Biochemist: The target is a DUF3833 family protein from Bradyrhizobium: MDADTDTVVLTETYTFDDGHSDTLRWTIHKLGDGQYTGHENRLDGEATGEQAGCAFHWTYTRDTPQGDGKSFKLNFDDWFYAIDDRACIVRGSAGRAGIPFATAHVTYRRV

The starting binder is a nanobody: EVQLVESGGGLVQPGRSLTLSCAASGFTFSTADMGWYRQAPGKQRELVAAIIGGRAYYADSVKGRFTISRDNAKNSIYLQMNSLRPEDTALYYCAREHMEGIGHLRIVWGQGTQVTVSS

Here is the predicted structure of the unmutated complex.
């Protein structure tokens, strides 16, 4: 339980095909008027977000692990779309200097 | 195993042209997002050009002078570099970019090929 009603802590754990893993521990602050900021330990600066209806847009620059102990700073632009109380679709994009590198789509569903 | 092998670097005079090649193996090439990066001594590695979703993108510093292309039959990408300047001197890397999840992108690099533009 957060010490502040406007603060959410979210932990994400990933395991990749080559066996490496990563854990993201987000601390997210609600600023009002659908505006958010956030932090996790690999960020360069702060993440910023905007919510409108079922959509949430989250942007950040992250020192991204490469699976060989090295990392590379990349810009991310993620869109979350709520489907219902138990499901959302996330479209994530990575890039640098305004040039997109790749896009991923992930579906999250609560069982 | 993903392998990327660059070739075509060399010493050239300003205003001349070079074509870099990158032969790829170990992944499905035809749909892969790929690009060229460069790193000058004492500087950070920077994106030069990329093919993402079948579209070409260029850094402002090379736009209009460099052209990236793909040949799926040869599992290769190319960088045509025209009107070369001394500032283009760098080690040029072929890269394959793969998004593994939200907030996670993996870049695999080749060994690099040296381009030197010298009067």
């Amino acid at each position: 339980m957060d010490a502040d009603t406007d603060t959410v802590v979210l932990t994400e754990t990933y395991t990749f095909d080559d066996g490496h893993s990563d854990t993201l521990r987000w601390t997210i602050h609600k600023l009002g008027d659908g505006q958010y900021t956030g932090h996790e330990n690999r960020l360069d600066g702060e993440a910023t977000g905007e919510q409108a209806g079922c959509a949430f847009h989250w942007t950040y620059t992250r020192d991204t692990p490469q699976g060989d102990g090295k990392s590379f700073k990349l810009n991310f632009d993620d869109w979350f779309y709520a489907i219902d109380d138990r499901a959302c679709i996330v479209r994530g994009s990575a890039g640098r200097a305004g040039i997109p590198f790749a896009t991923a789509h992930v579906t999250y569903r609560r069982v | 195993e993903v392998q990327l092998v660059e070739s075509g670097g060399g010493l050239v005079q300003p205003g001349r042209s070079l074509t870099l090649s990158c032969a790829a193996s170990g992944f499905t090439f035809s749909t892969a997002d790929m690009g060229w990066y460069r790193q000058a001594p004492g500087k950070q590695r920077e994106l030069v050009a990329a093919i993402i979703g079948g579209r070409a993108y260029y850094a402002d510093s090379v736009k209009g002078r460099f052209t990236i292309s793909r040949d799926n039959a040869k599992n290769s990408i190319y960088l045509q570099m025209n009107s070369l300047r001394p500032e283009d001197t760098a080690l040029y890397y072929c890269a394959r970019e793969h998004m593994e999840g939200i907030g996670h992108l993996r870049i695999v690099w080749g060994q690099g090929t040296q381009v030197t533009v010298s009067s």

What does the site look like?

Structural biologist: It is mostly strands, bearing aromatic target residues such as Tyr14, Phe16, Phe76 and Phe101 alongside acidic ones such as Glu12, Asp22 and Asp78. Loops add Asp18 and Gln66. Both chains are numbered sequentially, with no antibody scheme. Every structure and outcome here comes from computation, and none from measurement.

Biochemist: Each round mutates the parent, the best design so far. How does L105N, in CDR3, fare?

Structural biologist: It comes out behind in the prediction. Neither it nor the starting design can be placed reliably on the target, so contacts offer no explanation.

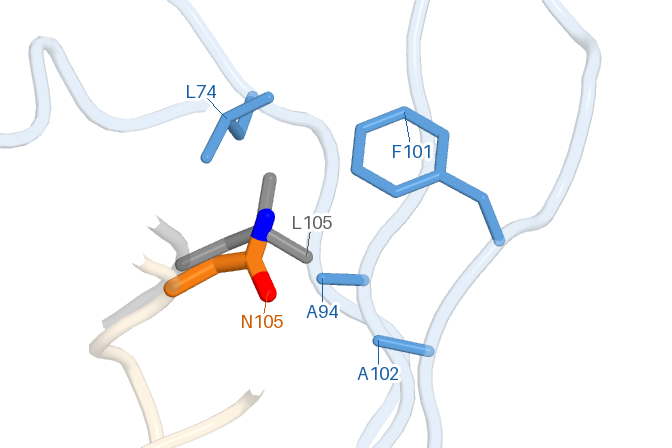
L105N near target Leu74, Ala94, Phe101 and Ala102, with the old side chain gray, the new one orange and target residues blue. Only one of the repeated predictions is pictured each time, with dashes for its possible hydrogen bonds; the description keeps to bonds found in a majority of the models.

Biochemist: What about E97Q, also in CDR3?

Structural biologist: Computed binding goes up, and this becomes the parent. The binder now has a credible placement, with its Gln97 lying against target Phe101 and hydrogen bonding to that residue's backbone. An amide can donate a hydrogen bond where a carboxylate cannot, which may be the advantage.

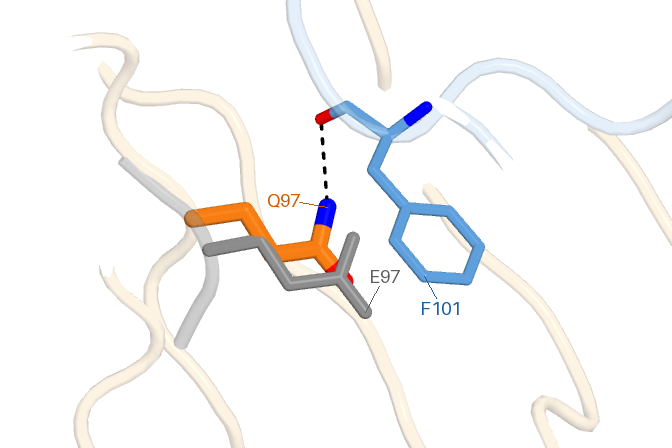
E97Q beside target Phe101.

Biochemist: And L105D?

Structural biologist: It is predicted to bind far more weakly. In the parent, Leu105 nestles among target Leu74, Ala94, Phe101 and Ala102, with a backbone hydrogen bond to target Gln66. With aspartate the placement becomes uncertain, plausibly because burying a charge among nonpolar groups is costly.

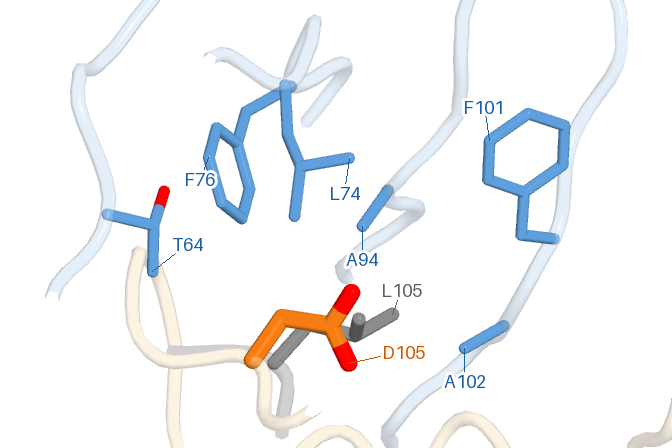
L105D among target Leu74, Phe76, Ala94 and Phe101.

Biochemist: What does I52W+R106S do?

Structural biologist: The pair is computed to be unfavorable. The parent's Ile52, in CDR2, touches target Pro100 and Phe101, while its Arg106, in CDR3, forms a salt bridge with target Asp18. The mutant has no dependable placement. Added bulk or lost charge could be responsible.

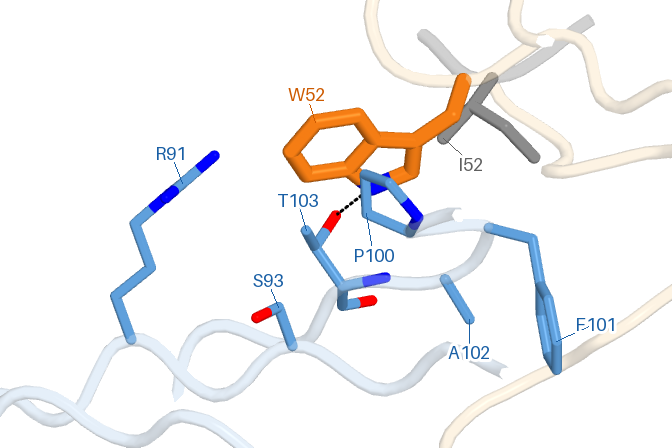
I52W near target Pro100, Phe101 and Ala102.

Biochemist: How about I102P, in CDR3?

Structural biologist: It is predicted to be harmless but no improvement, so the parent stays. Binder Ile102 contacts target Asp78, Val90 and Val106, and its backbone hydrogen bonds to target Tyr14. Proline keeps only the Val90 contact, suggesting that the others are dispensable here.

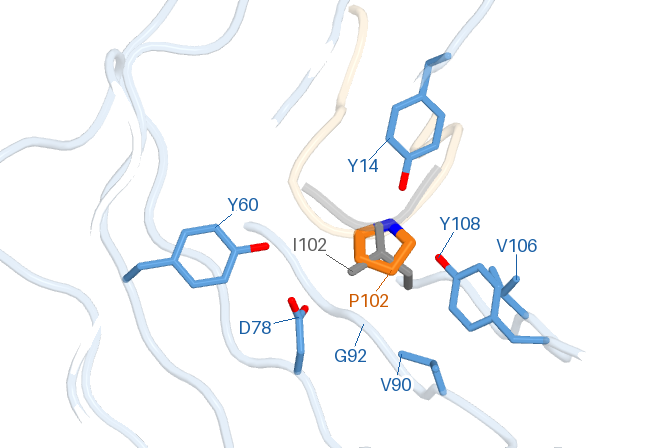
I102P with target Tyr14, Asp78, Val90 and Val106.

Biochemist: And E100I, in the same loop?

Structural biologist: Computed binding is about level, and the mutation is set aside. Either side chain rests against target Phe16, so the charge seems unnecessary. Binder Arg106 gains a salt bridge to target Asp17, without evident benefit.

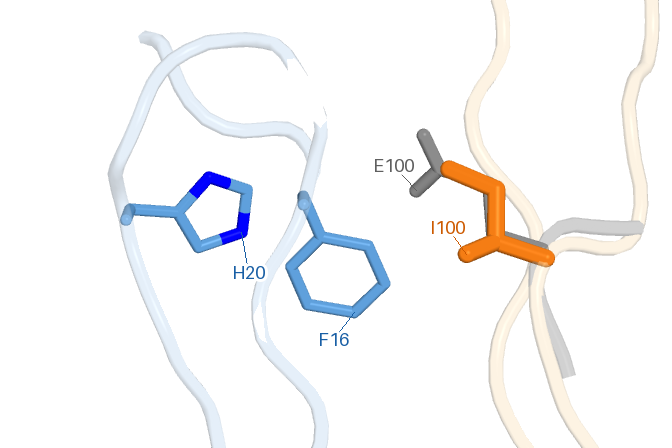
E100I near target Phe16 and His20.

Biochemist: What happens with H104L+L105Y?

Structural biologist: It comes out far behind in the prediction, with no trustworthy placement. The parent's His104, in CDR3, touches target Tyr14, Phe16, Asp22 and Leu24 and hydrogen bonds to Asp22. Leucine cannot make that bond, and tyrosine may crowd the space that binder Leu105 fills, but the effects cannot be separated.

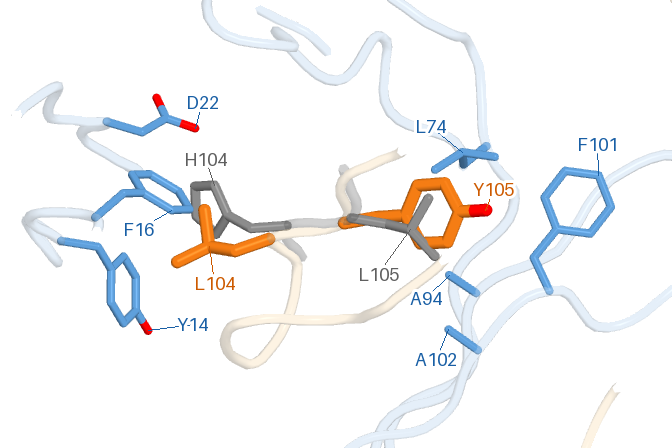
H104L+L105Y with target Tyr14, Asp22, Leu74 and Phe101.

Biochemist: What about G103S, in CDR3?

Structural biologist: The prediction hardly moves, and the parent stands. Binder Gly103 makes a backbone hydrogen bond to target Arg62; serine instead bonds to target Glu12, Tyr60 and Tyr14 and touches Tyr14 and Leu24. Its neighbors gain and lose contacts, with binder Ile102 giving up its bond to Tyr14, so the changes may cancel.

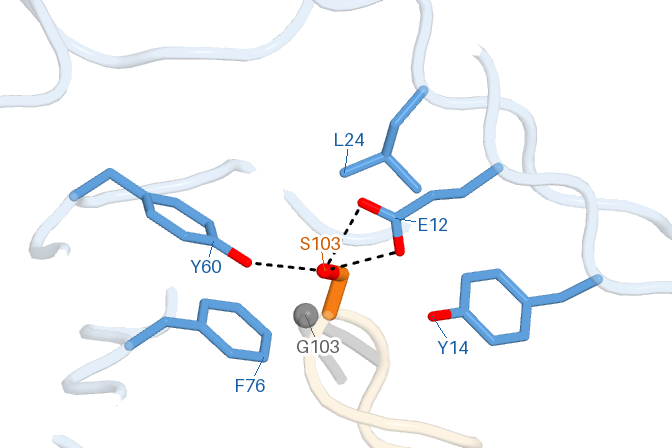
G103S among target Glu12, Tyr14, Leu24 and Tyr60.

Biochemist: Over in CDR2, what does Y57N do?

Structural biologist: It is predicted to bind more tightly, and joins E97Q in the parent. The tyrosine leans on target Ile99 and Pro100, whereas asparagine hydrogen bonds to the Pro100 backbone. Binder Asp33 now touches target Ala102 and bonds to the backbone of target Thr103, and binder Ala50 meets target Phe101. Some packing on target Ala94 and Phe101 is lost, but the smaller residue may let this face settle closer.

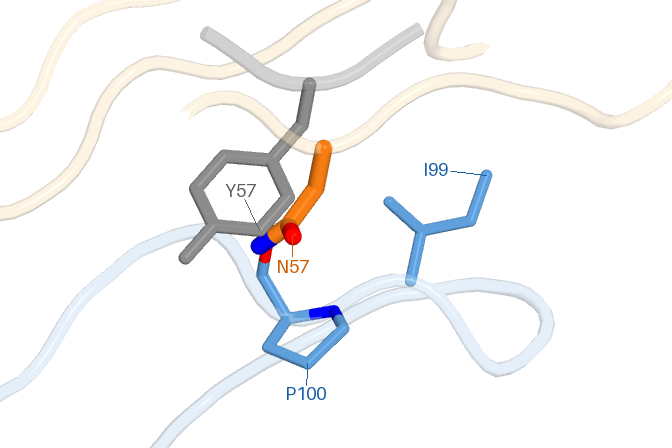
Y57N beside target Ile99 and Pro100.

Biochemist: How does R106S+I107V fare?

Structural biologist: Computed binding goes down sharply, and the placement becomes unreliable. The parent's Arg106 pairs with target Asp18 and hydrogen bonds to target His20 and the Gln66 backbone. Its CDR3 neighbor Ile107 touches target Phe72 and makes a backbone bond to Gln66. Serine lacks arginine's charge and reach, though the shorter valine could also contribute.

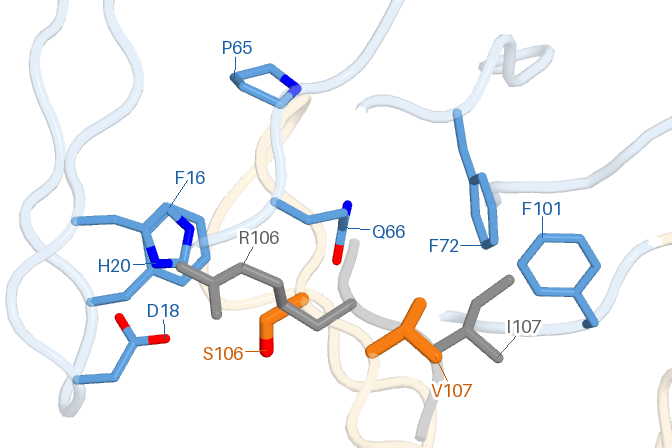
R106S+I107V with target Asp18, His20, Gln66 and Phe72.

Biochemist: And Q97M?

Structural biologist: It is predicted to be harmful. Methionine still lies against target Phe101 but loses the hydrogen bond to its backbone. A regained contact between binder Leu105 and target Ala94 apparently does not compensate.

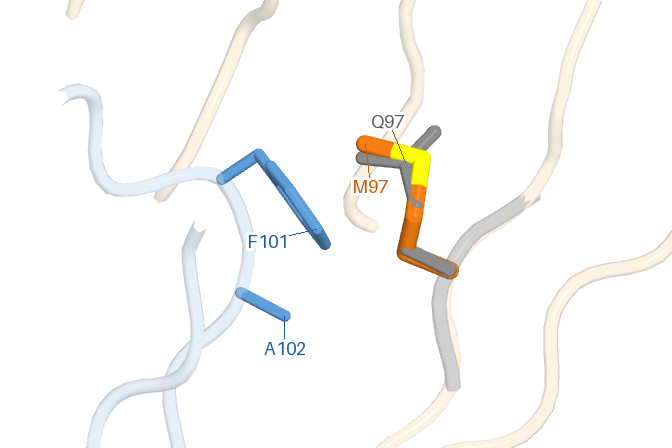
Q97M beside target Phe101 and Ala102.

Biochemist: What comes of E100I+I102P?

Structural biologist: Together they come out ahead in the prediction, and both enter the parent. Binder Ile100 reaches target Tyr14 as well as Phe16. Binder Pro102 touches target Asp78, Val90 and Tyr108, giving up the Val106 contact and the Tyr14 bond. Binder Tyr37 also regains target Phe101. Proline may stiffen the loop while isoleucine covers the aromatics. Each was neutral alone, but that was before Y57N, so the gain could depend on the pairing or on the newer parent.

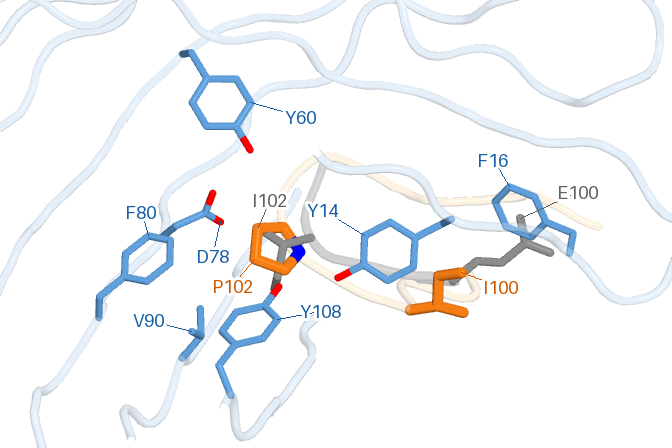
E100I+I102P with target Tyr14, Phe16, Asp78, Val90 and Tyr108.

Biochemist: What about Q97V?

Structural biologist: It is predicted to bind more weakly. Valine touches target Phe101 and Ala102 but cannot make glutamine's hydrogen bond, and binder Tyr37 loses Phe101. Glutamate, methionine and valine all trail glutamine, which points to its amide.

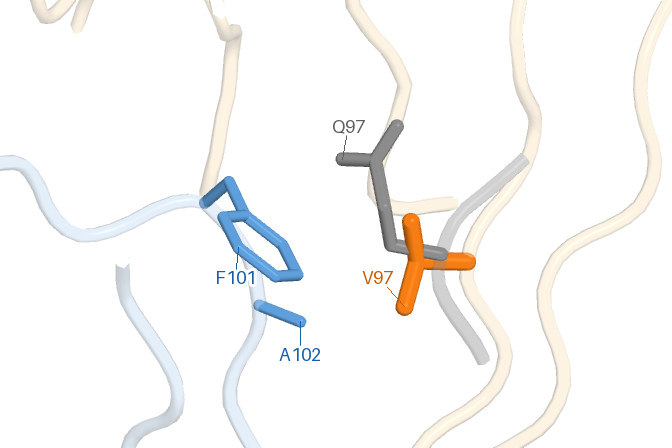
Q97V next to target Phe101 and Ala102.

Biochemist: And L105E?

Structural biologist: That is computed to be strongly unfavorable. Glutamate keeps the backbone bond to target Gln66 and the contacts with target Leu74 and Phe101, even adding Phe76 and Ala94. These nonpolar side chains offer a carboxylate no partner, so the cost of shedding its water probably outweighs the extra contact.

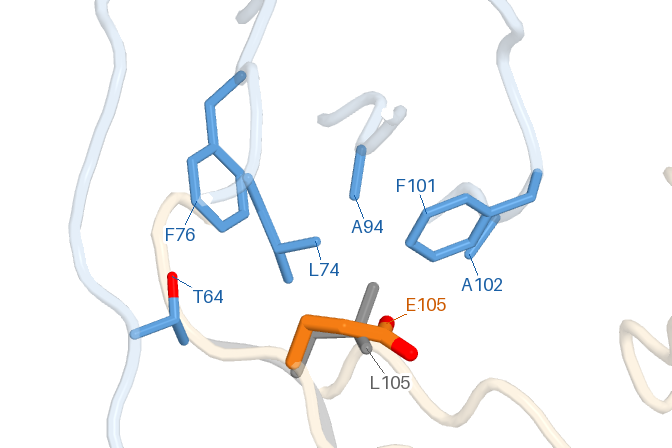
L105E among target Leu74, Phe76, Ala94 and Phe101.

Biochemist: How does the round with N57P+P102E go?

Structural biologist: It falls far behind in the prediction. Binder Pro57 touches target Ile99 but lacks asparagine's bond to the target Pro100 backbone. Binder Glu102 keeps proline's contacts and hydrogen bonds to target Tyr108, yet sits near the like charge of target Glu12. The lost bond, the repulsion or both may be at fault.

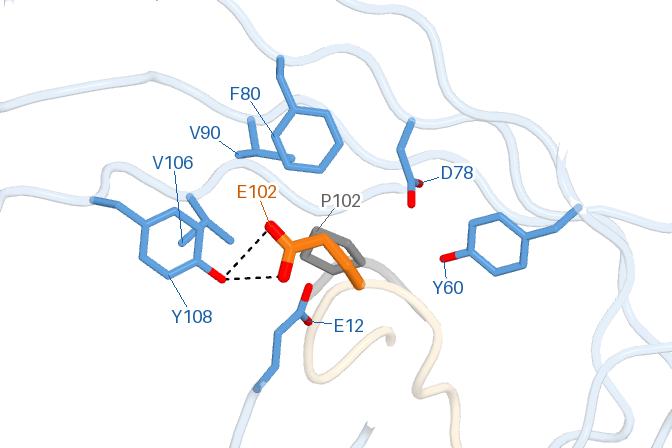
P102E near target Glu12, Asp78, Val90 and Tyr108.

Biochemist: What about L105F+R106Y?

Structural biologist: Computed binding drops steeply. Binder Phe105 touches more of the nonpolar patch but loses the backbone bond to target Gln66. Binder Tyr106 rests on target Phe16 and His20, without arginine's links to Asp18 and Gln66. Binder Asp33 and Ala50 also lose contacts, hinting that the rings shift the fit, though neither can be blamed alone.

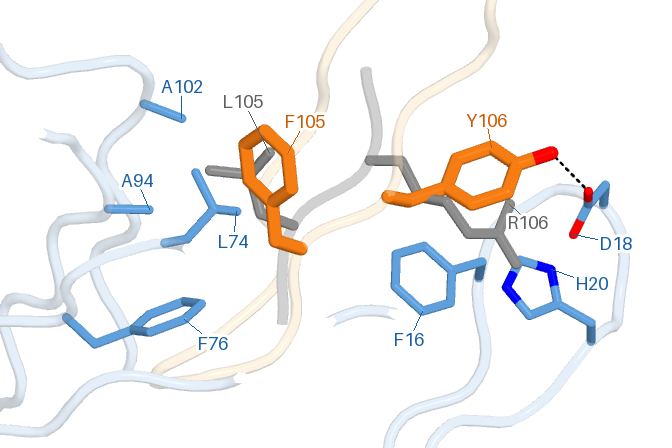
L105F+R106Y with target Phe16, Asp18, His20, Leu74 and Phe76.

Biochemist: And R106V?

Structural biologist: It is predicted to be very harmful. Valine keeps the contact with target Phe16 but loses the salt bridge to target Asp18 and the bond to the Gln66 backbone. Binder His104 also loses packing against target Asp22. This round isolates Arg106, and suggests that its long, charged side chain matters.

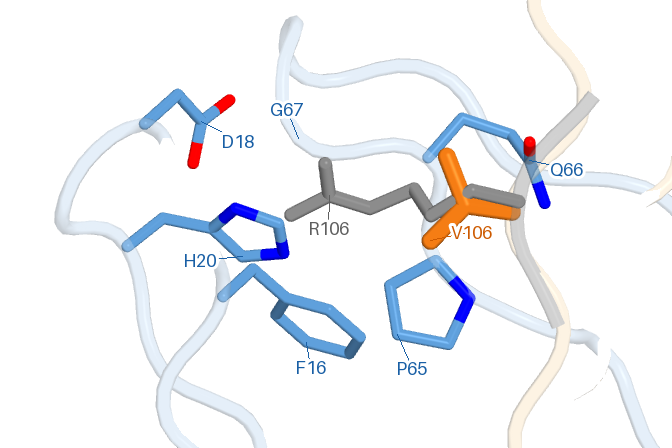
R106V near target Phe16, Asp18 and Gln66.

Biochemist: What does I100V do?

Structural biologist: Predicted binding is essentially unchanged, so the parent keeps isoleucine. Valine stays on target Phe16 but no longer reaches target Tyr14, a contact that seems to add little.

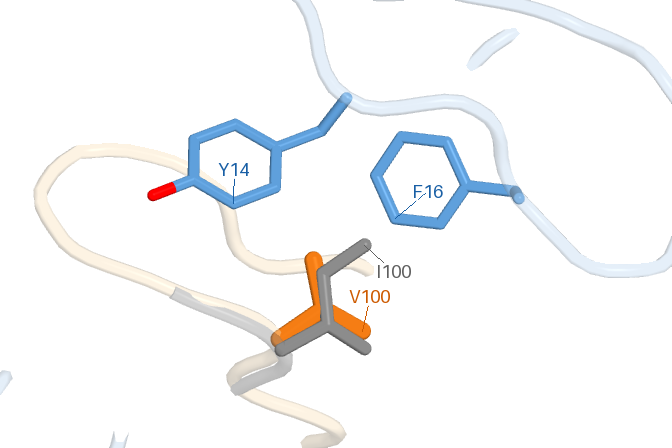
I100V beside target Tyr14 and Phe16.

Biochemist: How about N57G+M99L?

Structural biologist: The pair is predicted to bind much more weakly. Binder Gly57 only grazes target Ile99, and the bond to target Pro100 is gone. In CDR3, Leu99 meets the same target residues as methionine: Phe76, Gly92 through Ala94, and Ala102 through Ala104. The visible loss is mainly at position 57, but branched leucine could also fit less well.

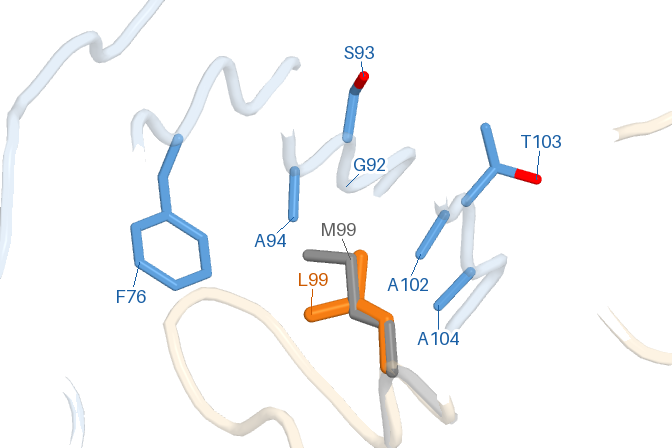
M99L against target Phe76, Gly92, Ala94 and Ala104.

Biochemist: Which design is best overall?

Structural biologist: The one carrying Y57N+E97Q+E100I+I102P, which comes out far ahead of the start in the prediction and has a confidently modelled interface: EVQLVESGGGLVQPGRSLTLSCAASGFTFSTADMGWYRQAPGKQRELVAAIIGGRANYADSVKGRFTISRDNAKNSIYLQMNSLRPEDTALYYCARQHMIGPGHLRIVWGQGTQVTVSS

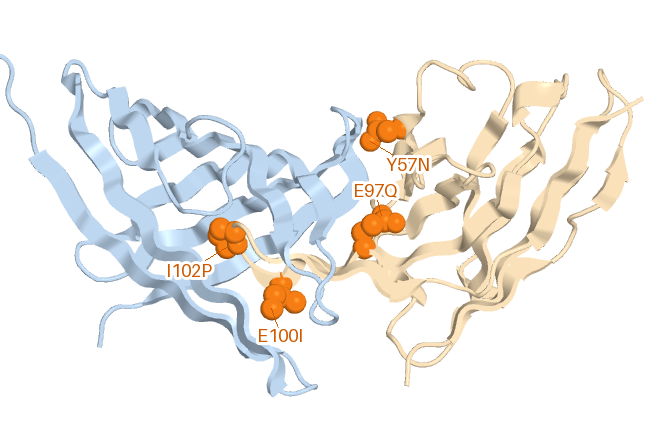
The final complex, with the target pale blue, the binder pale orange and side chains that differ from the start as orange spheres.

Biochemist: So what does this target want from a binder?

Structural biologist: The predictions favor a CDR3 that covers the nonpolar strand surface, held by well-placed polar contacts. They prefer amides at binder positions 97 and 57, glutamine and asparagine, bonding to the backbone of target Phe101 and Pro100. They favor binder Leu105 in the patch by target Leu74 and Phe101, and binder Arg106 reaching target Asp18 and Gln66.

Isoleucine or valine suits binder position 100 alongside Pro102, and position 103 accepts glycine or serine. Binder Met99, His104 and Ile107 also sit in the interface, as does Ile52, which joins Tyr37, Leu47 and Ala50 around target Phe101, but none is mutated alone.

The predictions argue against acidic residues at binder position 105, and against trading the polar bonds of Gln97 or Arg106 for nonpolar contact. Aromatics at 105, glutamate at 102, and proline or glycine at 57 are also suspect, though they appear only in paired mutations.